Client: The surface my antibody Fv covers is a helical stretch of a bacterial ABM domain-containing protein, together with the neighboring loops and part of a strand.

The target is: MAIVVKYDVQGMDASRYDEIIRQLAAIGQGEPDGRMYHICYGDSERLQVIDVFEDYDRLNAFGQQLLPILQRLGIEVQPEAIEVYNIIEGRAD

The starting Fv is: VH: EVQLQQSGAELVRPGALVKLSCKASGFTYRSTNVHWVKQRPEQGLEWIGWIRLSDGKKIYDPRFRGKASITADTSSNTAYLQLSSLTSEDAAVYYCATLLNVFISLKSYWGQGTTLTVSA VL: DIQMTQSPSSLFASLGGKVTITCKASQDIYKLLAWFQHKPGKGPRLLIHYAKRLQPGIPSRFSGSGSGRDYSFSISNLEPEDIATYYCLQNNSLYTFGGGTKLEIK

Computed backbone of the complex, before any changes:
Amino acid sequence: MAIVVKYDVQGMDASRYDEIIRQLAAIGQGEPDGRMYHICYGDSERLQVIDVFEDYDRLNAFGQQLLPILQRLGIEVQPEAIEVYNIIEGRAD
Amino acid sequence: EVQLQQSGAELVRPGALVKLSCKASGFTYRSTNVHWVKQRPEQGLEWIGWIRLSDGKKIYDPRFRGKASITADTSSNTAYLQLSSLTSEDAAVYYCATLLNVFISLKSYWGQGTTLTVSA
Amino acid sequence: DIQMTQSPSSLFASLGGKVTITCKASQDIYKLLAWFQHKPGKGPRLLIHYAKRLQPGIPSRFSGSGSGRDYSFSISNLEPEDIATYYCLQNNSLYTFGGGTKLEIK
Repeated sequence: MAIVVKYDVQGMDASRYDEIIRQLAAIGQGEPDGRMYHICYGDSERLQVIDVFEDYDRLNAFGQQLLPILQRLGIEVQPEAIEVYNIIEGRAD
Repeated sequence: EVQLQQSGAELVRPGALVKLSCKASGFTYRSTNVHWVKQRPEQGLEWIGWIRLSDGKKIYDPRFRGKASITADTSSNTAYLQLSSLTSEDAAVYYCATLLNVFISLKSYWGQGTTLTVSA
Repeated sequence: DIQMTQSPSSLFASLGGKVTITCKASQDIYKLLAWFQHKPGKGPRLLIHYAKRLQPGIPSRFSGSGSGRDYSFSISNLEPEDIATYYCLQNNSLYTFGGGTKLEIK
């Protein structure tokens, strides 16, 4: 059962987002196993993130790596995890 | 909604074996872990272990290995706790629960508890 | 293997008063700590997760705080229905309950 995670991040600008990504990459978690999609959206002063994981085990394994990074950087999230009903892949030109 | 229905009270003799059941119902059981928790008045709540209903993967607290055996029947969404070589220390209320741990979030659903009495 | 030390083991308090319960973990648990209320004859009830986040439907007179290894839980404006035993639970690595705190009013 694939899972959508809406992180609902508080006050994340582009420099803080880039620093999270850099630290994840530094521990080998830039492309974590079982994350199907990572979508960062919004304007550069108020970014948000949606991830899609293939199951809860993959989500929780990544979350264990992410949580210390968020806490070191003082980044608060109010995540919601929602089970996926269906995914339809599009085609972009 | 998630519901956990536990089997009824048991009165057993020392040295015997007992099997307690927990039937799970609701919408998210394919990947759900069913937890077992022991409650004694003086010792409070003790986590025994969990079993994943989808594939039978299980984890125990080391203190309960050799005492407890957790199994499941995926066709009926039922988890079982078997306790062997019963002593007065095993007399307790046993709860089953789902502890849905997702990233930093936790949701819990609990059965009503099963009282186990061990008497000579 | 994470140990949880909960104190005190019992409390007496007055209606309308405030109580505070603490839990200390043997290592950093990254705020992965929950508080449960347990009344006789019923399954435990989750009040708070992630150290300070109230479950839906739980009154704001319940609160939690802490980080690292040190966590606390408070009930203000005590009501008769708050008579219960309270437990912390760490969910960072496996699951460990604190020893519990029995709250009696008056």

Consultant: Every structure and binding effect we discuss is computed, and none is measured. H: and L: mark the antibody's heavy and light chains, and target residues have no prefix. Numbering runs sequentially along each chain. Each trial is compared with the current lead, initially your starting Fv.

Client: What does H:N101Y/L:Y30N do, in CDR-H3 and CDR-L1?

Consultant: Predicted affinity falls sharply. L:Y30 lies against L67, P68 and Q71 on the target helix, with a backbone hydrogen bond to Q71, whereas asparagine only grazes L67 and Q71. H:Y101 keeps the backbone hydrogen bond to N60. Losing the light-chain ring is the likelier cause, though the substitutions are not separated.

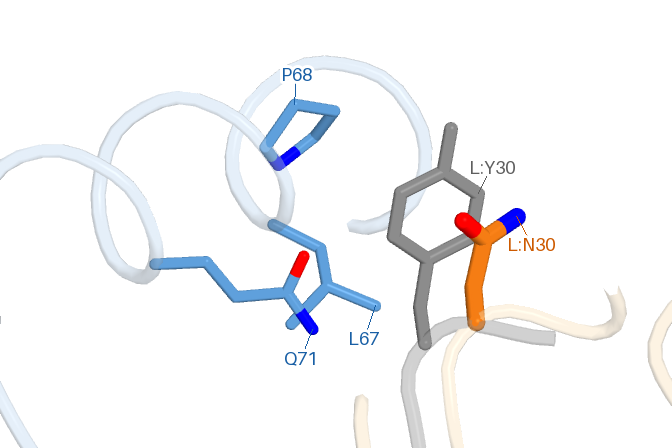
L:Y30N is shown beside L67, P68 and Q71, with the old side chain gray, the new one orange and target residues blue. These views use one predicted model apiece and draw its polar contacts as dashes; a bond that most other predictions lack is treated as absent in the text.

Client: And H:S31V in CDR-H1, combined with L:Y30V?

Consultant: That pair ranks worse. Neither serine nor valine at H:31 makes a lasting contact. L:V30 retains the backbone bond to Q71 but loses the tyrosine's packing, which suggests that a small hydrophobic side chain cannot reach across this patch.

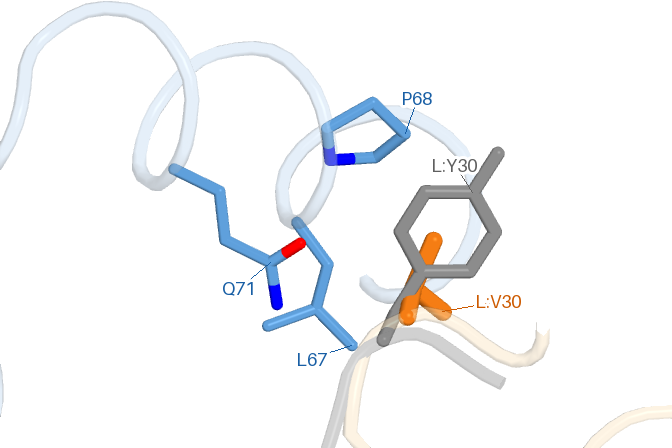
L:Y30V is shown with L67, P68 and Q71.

Client: What about H:N101K alone?

Consultant: It is predicted to strengthen binding and becomes the current lead. Lysine preserves the backbone bond to N60 and also rests against that residue, plausibly through its long aliphatic stem. H:F103 gains contact with L67 and L70, but it does so in the first trial too, so that alone guarantees nothing.

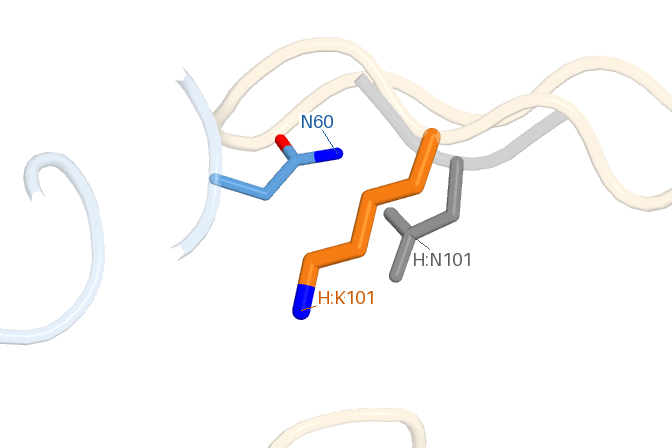
H:N101K is shown next to N60.

Client: How does H:Y29S/H:L100H fare, in CDR-H1 and CDR-H3?

Consultant: The calculation favors it, and both substitutions join H:N101K in the current lead. H:29 trades packing against Y56 and E83 for a hydrogen bond to E83, while histidine at H:100 sits against Y56 as leucine does. Elsewhere, H:S31 meets Y56, H:V102 meets L59, and H:K57 forms a salt bridge with D57. The loops may settle more closely, but neither substitution can take sole credit.

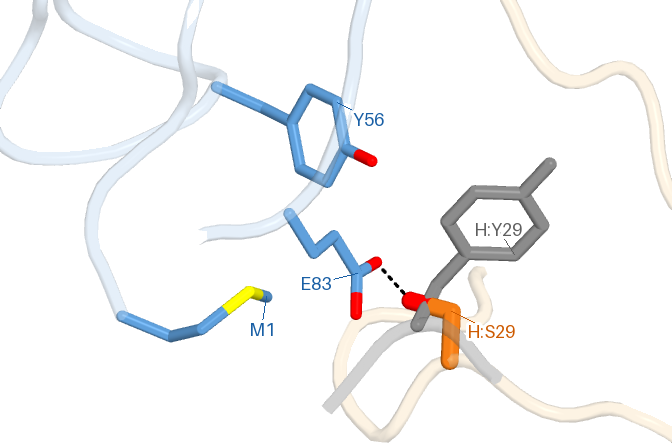
H:Y29S is shown with M1, Y56 and E83.

Client: What happens with H:K57N/L:R53Q, in CDR-H2 and CDR-L2?

Consultant: Predicted affinity falls. Asparagine at H:57 loses the salt bridge to D57. L:R53 pairs with E76 and hydrogen-bonds to Q78 and the V77 backbone, while glutamine merely brushes Q78. These shorter, neutral amides probably lack both the reach and the charge that the acidic residues call for.

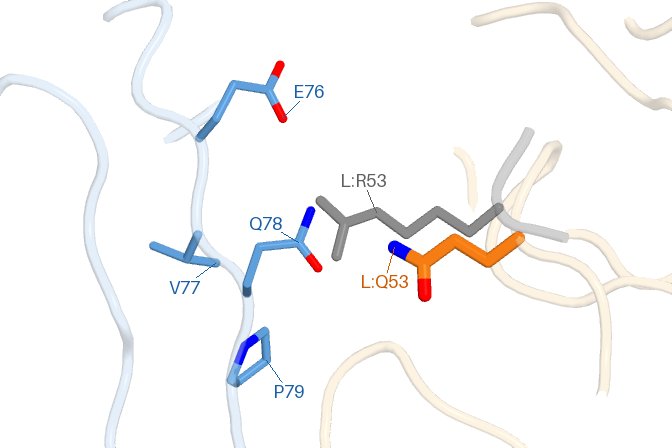
L:R53Q is shown with E76, V77, Q78 and P79.

Client: Suppose H:F103D, in CDR-H3, comes with L:R53Y.

Consultant: That is strongly disfavored by the calculation. In the current lead, H:F103 nestles among Y7, G63, L66, L67, L70 and P79. The variant cannot be placed reliably, so its contacts are unknown. Burying a carboxylate in that largely nonpolar pocket should be costly, and tyrosine cannot replace the L:R53 salt bridge.

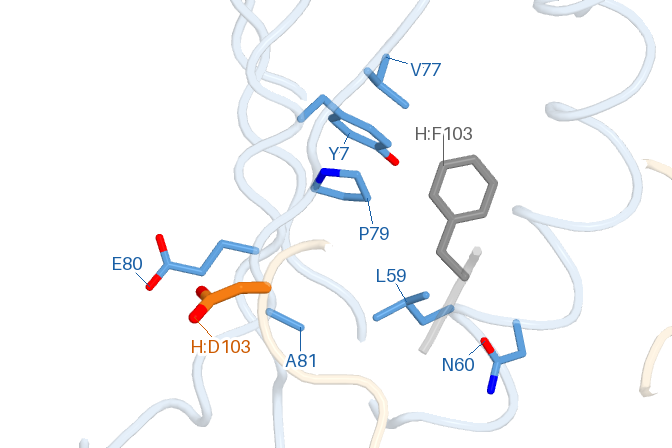
H:F103D is overlaid on the earlier design's pose, near Y7, L59, N60 and P79.

Client: How about L:Y50L by itself, in CDR-L2?

Consultant: It ranks far worse. Tyrosine both leans on L67 and hydrogen-bonds to Q71, while leucine holds no stable contact. The effect spreads to CDR-H3, where H:V102 loses L59 and A81, and H:F103 loses L67. New contacts appear, including a salt bridge from H:R52 to D55, but apparently do not compensate.

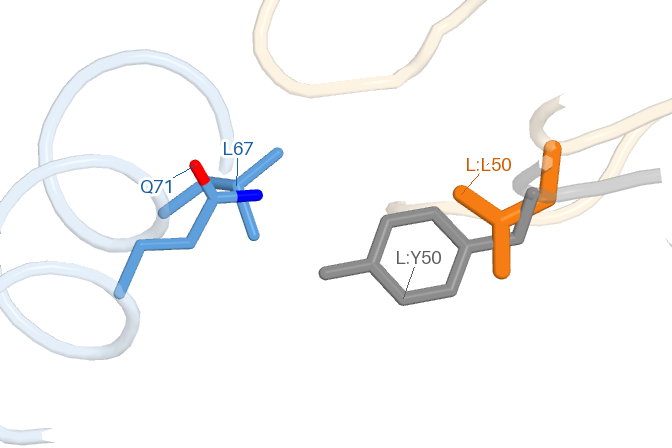
L:Y50L is shown with L67 and Q71.

Client: What comes of H:K57G/L:L32Q, the latter in CDR-L1?

Consultant: The pair is predicted to be highly deleterious. Glycine removes the salt bridge to D57, and H:V102 slips off L59. Glutamine at L:32 still touches L67, but sets a polar amide against a hydrophobic side chain. That mismatch, the lost charge or a more flexible CDR-H2 could each contribute.

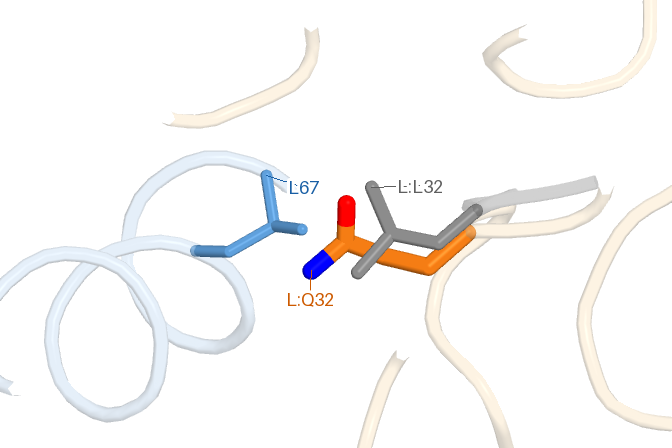
L:L32Q is shown beside L67.

Client: And L:K31L, also in CDR-L1?

Consultant: It is predicted to be neutral, so the current lead stays. Although L:K31 pairs with E76 in the starting Fv, by now it only skims Q71 and E76, and leucine skims Q71. There may be little to lose here. The bridge from L:R53 to E76 and the H:F103 contact with L66 also disappear, without an evident cost.

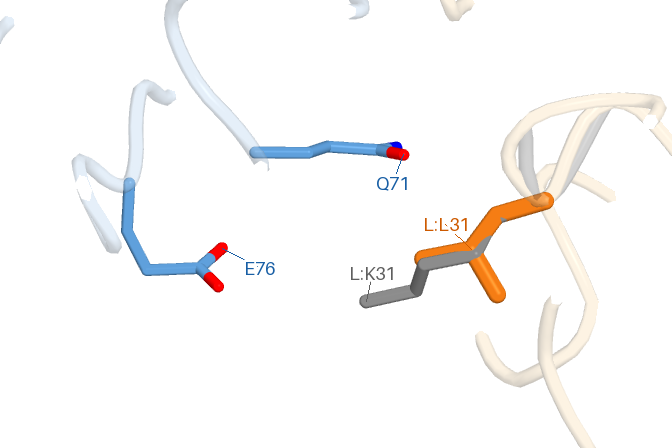
L:K31L is shown with Q71 and E76.

Client: What about H:S105T, in CDR-H3, together with L:K31R?

Consultant: Predicted affinity rises, and both are carried into the current lead. Arginine turns the lysine's marginal contact into a salt bridge with E76, perhaps helped by its longer reach and broad guanidinium group. Threonine, like serine, scarcely meets P79. The contacts point toward arginine, but this trial does not isolate it.

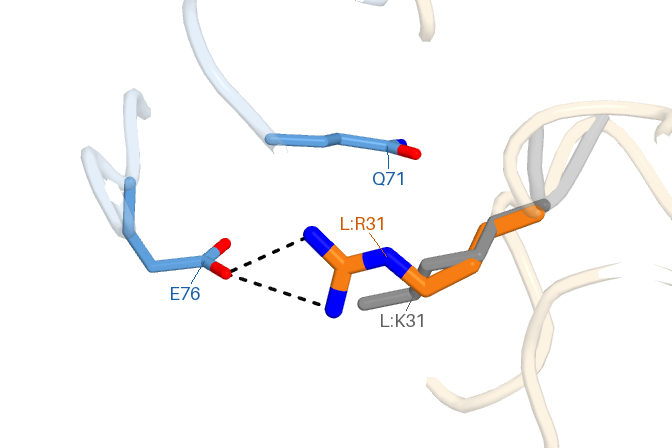
L:K31R is shown with Q71 and E76.

Client: How does H:F103Y/L:Y50L compare?

Consultant: It is predicted to weaken binding greatly. No dependable pose emerges to show what becomes of the pocket contacts or those with L67 and Q71. An added hydroxyl may suit the pocket poorly, but L:Y50L is already very costly alone, so H:F103Y cannot be judged separately.

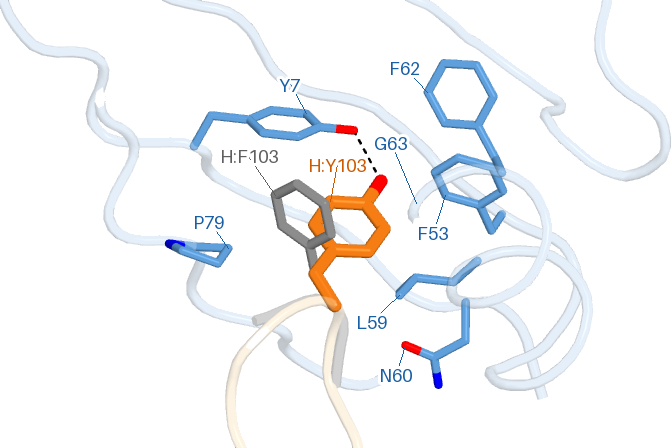
H:F103Y is shown among Y7, F53, L59, F62, G63 and P79.

Client: What does L:Y30S do alone?

Consultant: The calculation disfavors it. Serine keeps the backbone bond to Q71 and still touches L67, but gives up the packing against P68 and Q71. With no accompanying substitution, this is more direct evidence that the ring's broad face matters.

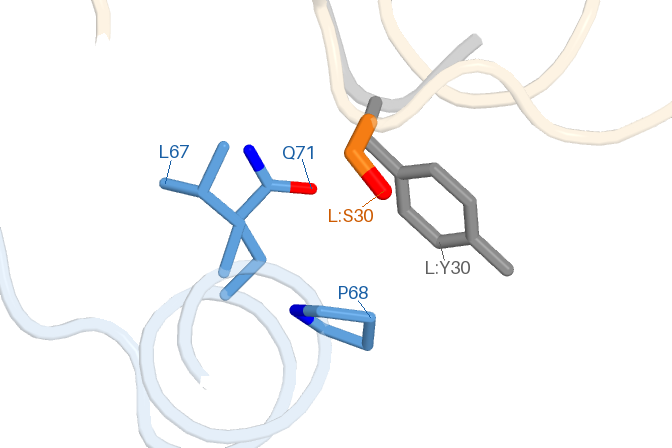
L:Y30S is shown with L67, P68 and Q71.

Client: And H:S31R/L:Y50F?

Consultant: That trial ranks worse. H:31 exchanges its Y56 contact for packing and a salt bridge with E83. Phenylalanine at L:50 stays against L67 but has no hydroxyl to offer Q71. L:Y30 also loses its hold on Q71, and H:F103 loses L67. The disruption around Q71 may outweigh the new charge pair, though arginine could carry its own cost.

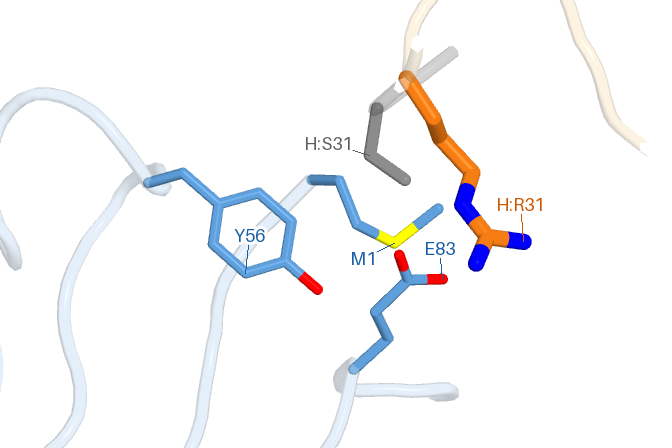
H:S31R is shown with M1, Y56 and E83.

Client: What is the effect of H:F103L alone?

Consultant: Predicted affinity falls. Leucine keeps Y7, G63, P79 and the backbone bond to N60, and it picks up L59, but no longer reaches L66, L67 or L70. H:V102 also loses L59, and L:R53 its bond to Q78. Hydrophobic character seems insufficient without the ring's size and shape.

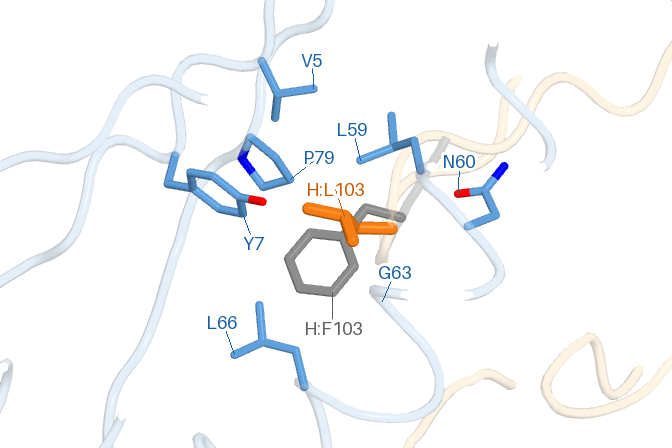
H:F103L is shown among Y7, L59, N60, G63, L66 and P79.

Client: How about H:F103I/L:R31I?

Consultant: It ranks far worse than the current lead. Isoleucine at H:103 touches the same residues as leucine, again missing L66, L67 and L70. At L:31, the salt bridge to E76 gives way to a glancing contact with Q71, and H:V102 loses Y56 and L59. Poorer pocket filling and the missing charge pair may add up.

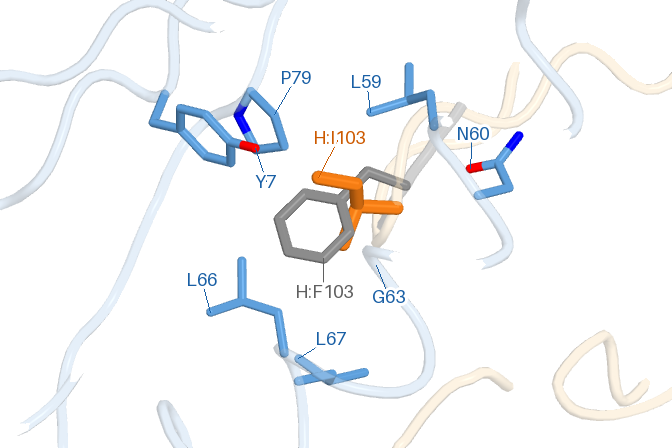
H:F103I is shown among Y7, L59, G63, L66, L67 and P79.

Client: What if H:R52K, in CDR-H2, accompanies H:F103L?

Consultant: The combination is predicted to weaken binding. Lysine maintains arginine's salt bridge with D57, while leucine loses the ring's contacts with G63, L66, L67 and L70. The result resembles H:F103L alone, so that substitution probably accounts for much of it.

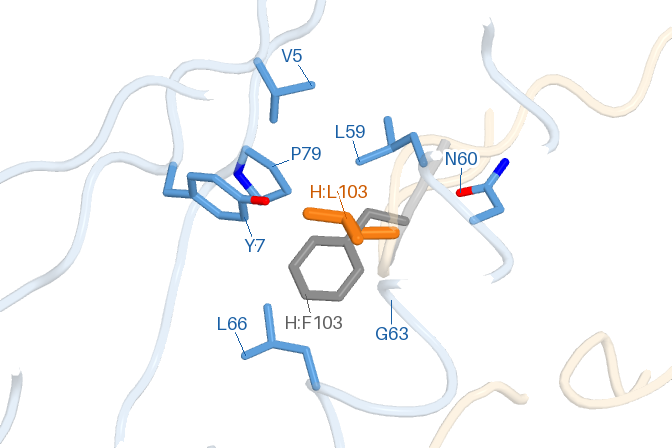
H:F103L is shown with V5, Y7, L59, G63, L66 and P79.

Client: And H:V102S/H:I104N, both in CDR-H3?

Consultant: Predicted affinity falls steeply. Valine fits against Y56, L59 and A81, whereas serine makes only faint contact with Y56, N60 and A81. Asparagine still meets L67 and P79, as isoleucine does, but brings a polar group to nonpolar neighbors. L:Y30 and L:Y50 also lose their hydrogen bonds to Q71. The hydrophobic pair may therefore help seat both chains.

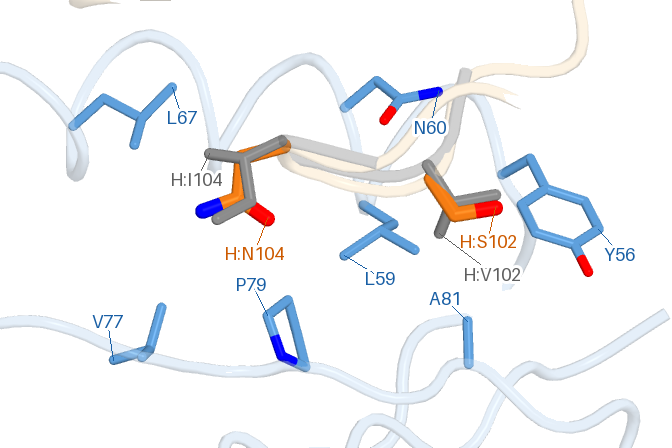
H:V102S/H:I104N is shown with Y56, L59, N60, L67, P79 and A81.

Client: Which design comes out best overall?

Consultant: The one carrying H:Y29S/H:L100H/H:N101K/H:S105T/L:K31R. It ranks far better than the starting Fv, and its interface is predicted with confidence.

Its sequence is: VH: EVQLQQSGAELVRPGALVKLSCKASGFTSRSTNVHWVKQRPEQGLEWIGWIRLSDGKKIYDPRFRGKASITADTSSNTAYLQLSSLTSEDAAVYYCATLHKVFITLKSYWGQGTTLTVSA VL: DIQMTQSPSSLFASLGGKVTITCKASQDIYRLLAWFQHKPGKGPRLLIHYAKRLQPGIPSRFSGSGSGRDYSFSISNLEPEDIATYYCLQNNSLYTFGGGTKLEIK

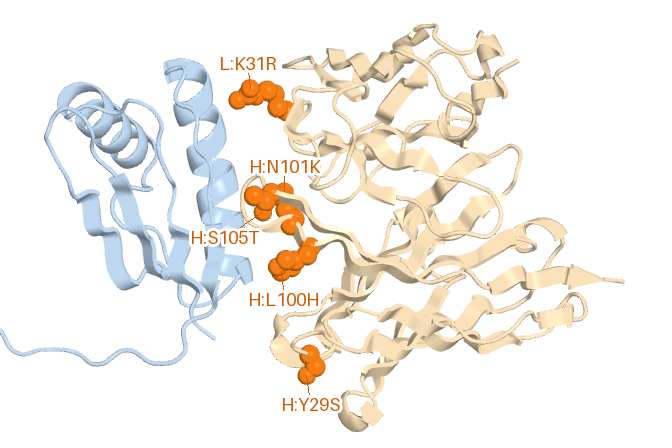
The whole final complex is shown with the target pale blue, the binder pale orange and side chains that differ from the start as orange spheres.

Client: So what does this target want from a binder?

Consultant: The predictions favor a hydrophobic center on CDR-H3: phenylalanine at H:103, filling the pocket between Y7, the helix and P79, flanked by nonpolar H:V102 and H:I104. Lysine at H:101 adds packing to the backbone bond with N60. On the light chain, they favor tyrosines at L:30 and L:50 against L67 and Q71, with leucine at L:32 alongside.

Around that center, they favor positive charge, with H:R52 and H:K57 facing D57, and L:R31 and L:R53 facing E76. Serine at H:29 and histidine at H:100 are favored as a pair, near E83 and Y56. Several of these preferences rest on combined substitutions, so the clearest evidence is at H:101, H:103, L:30 and L:50.

The calculations argue against replacing the aromatics at H:103, L:30 and L:50 with smaller side chains, putting polar groups in the hydrophobic center, or stripping away the charges that pair with D57 and E76. An extra salt bridge at the rim is not expected to make up for lost contacts along the helix.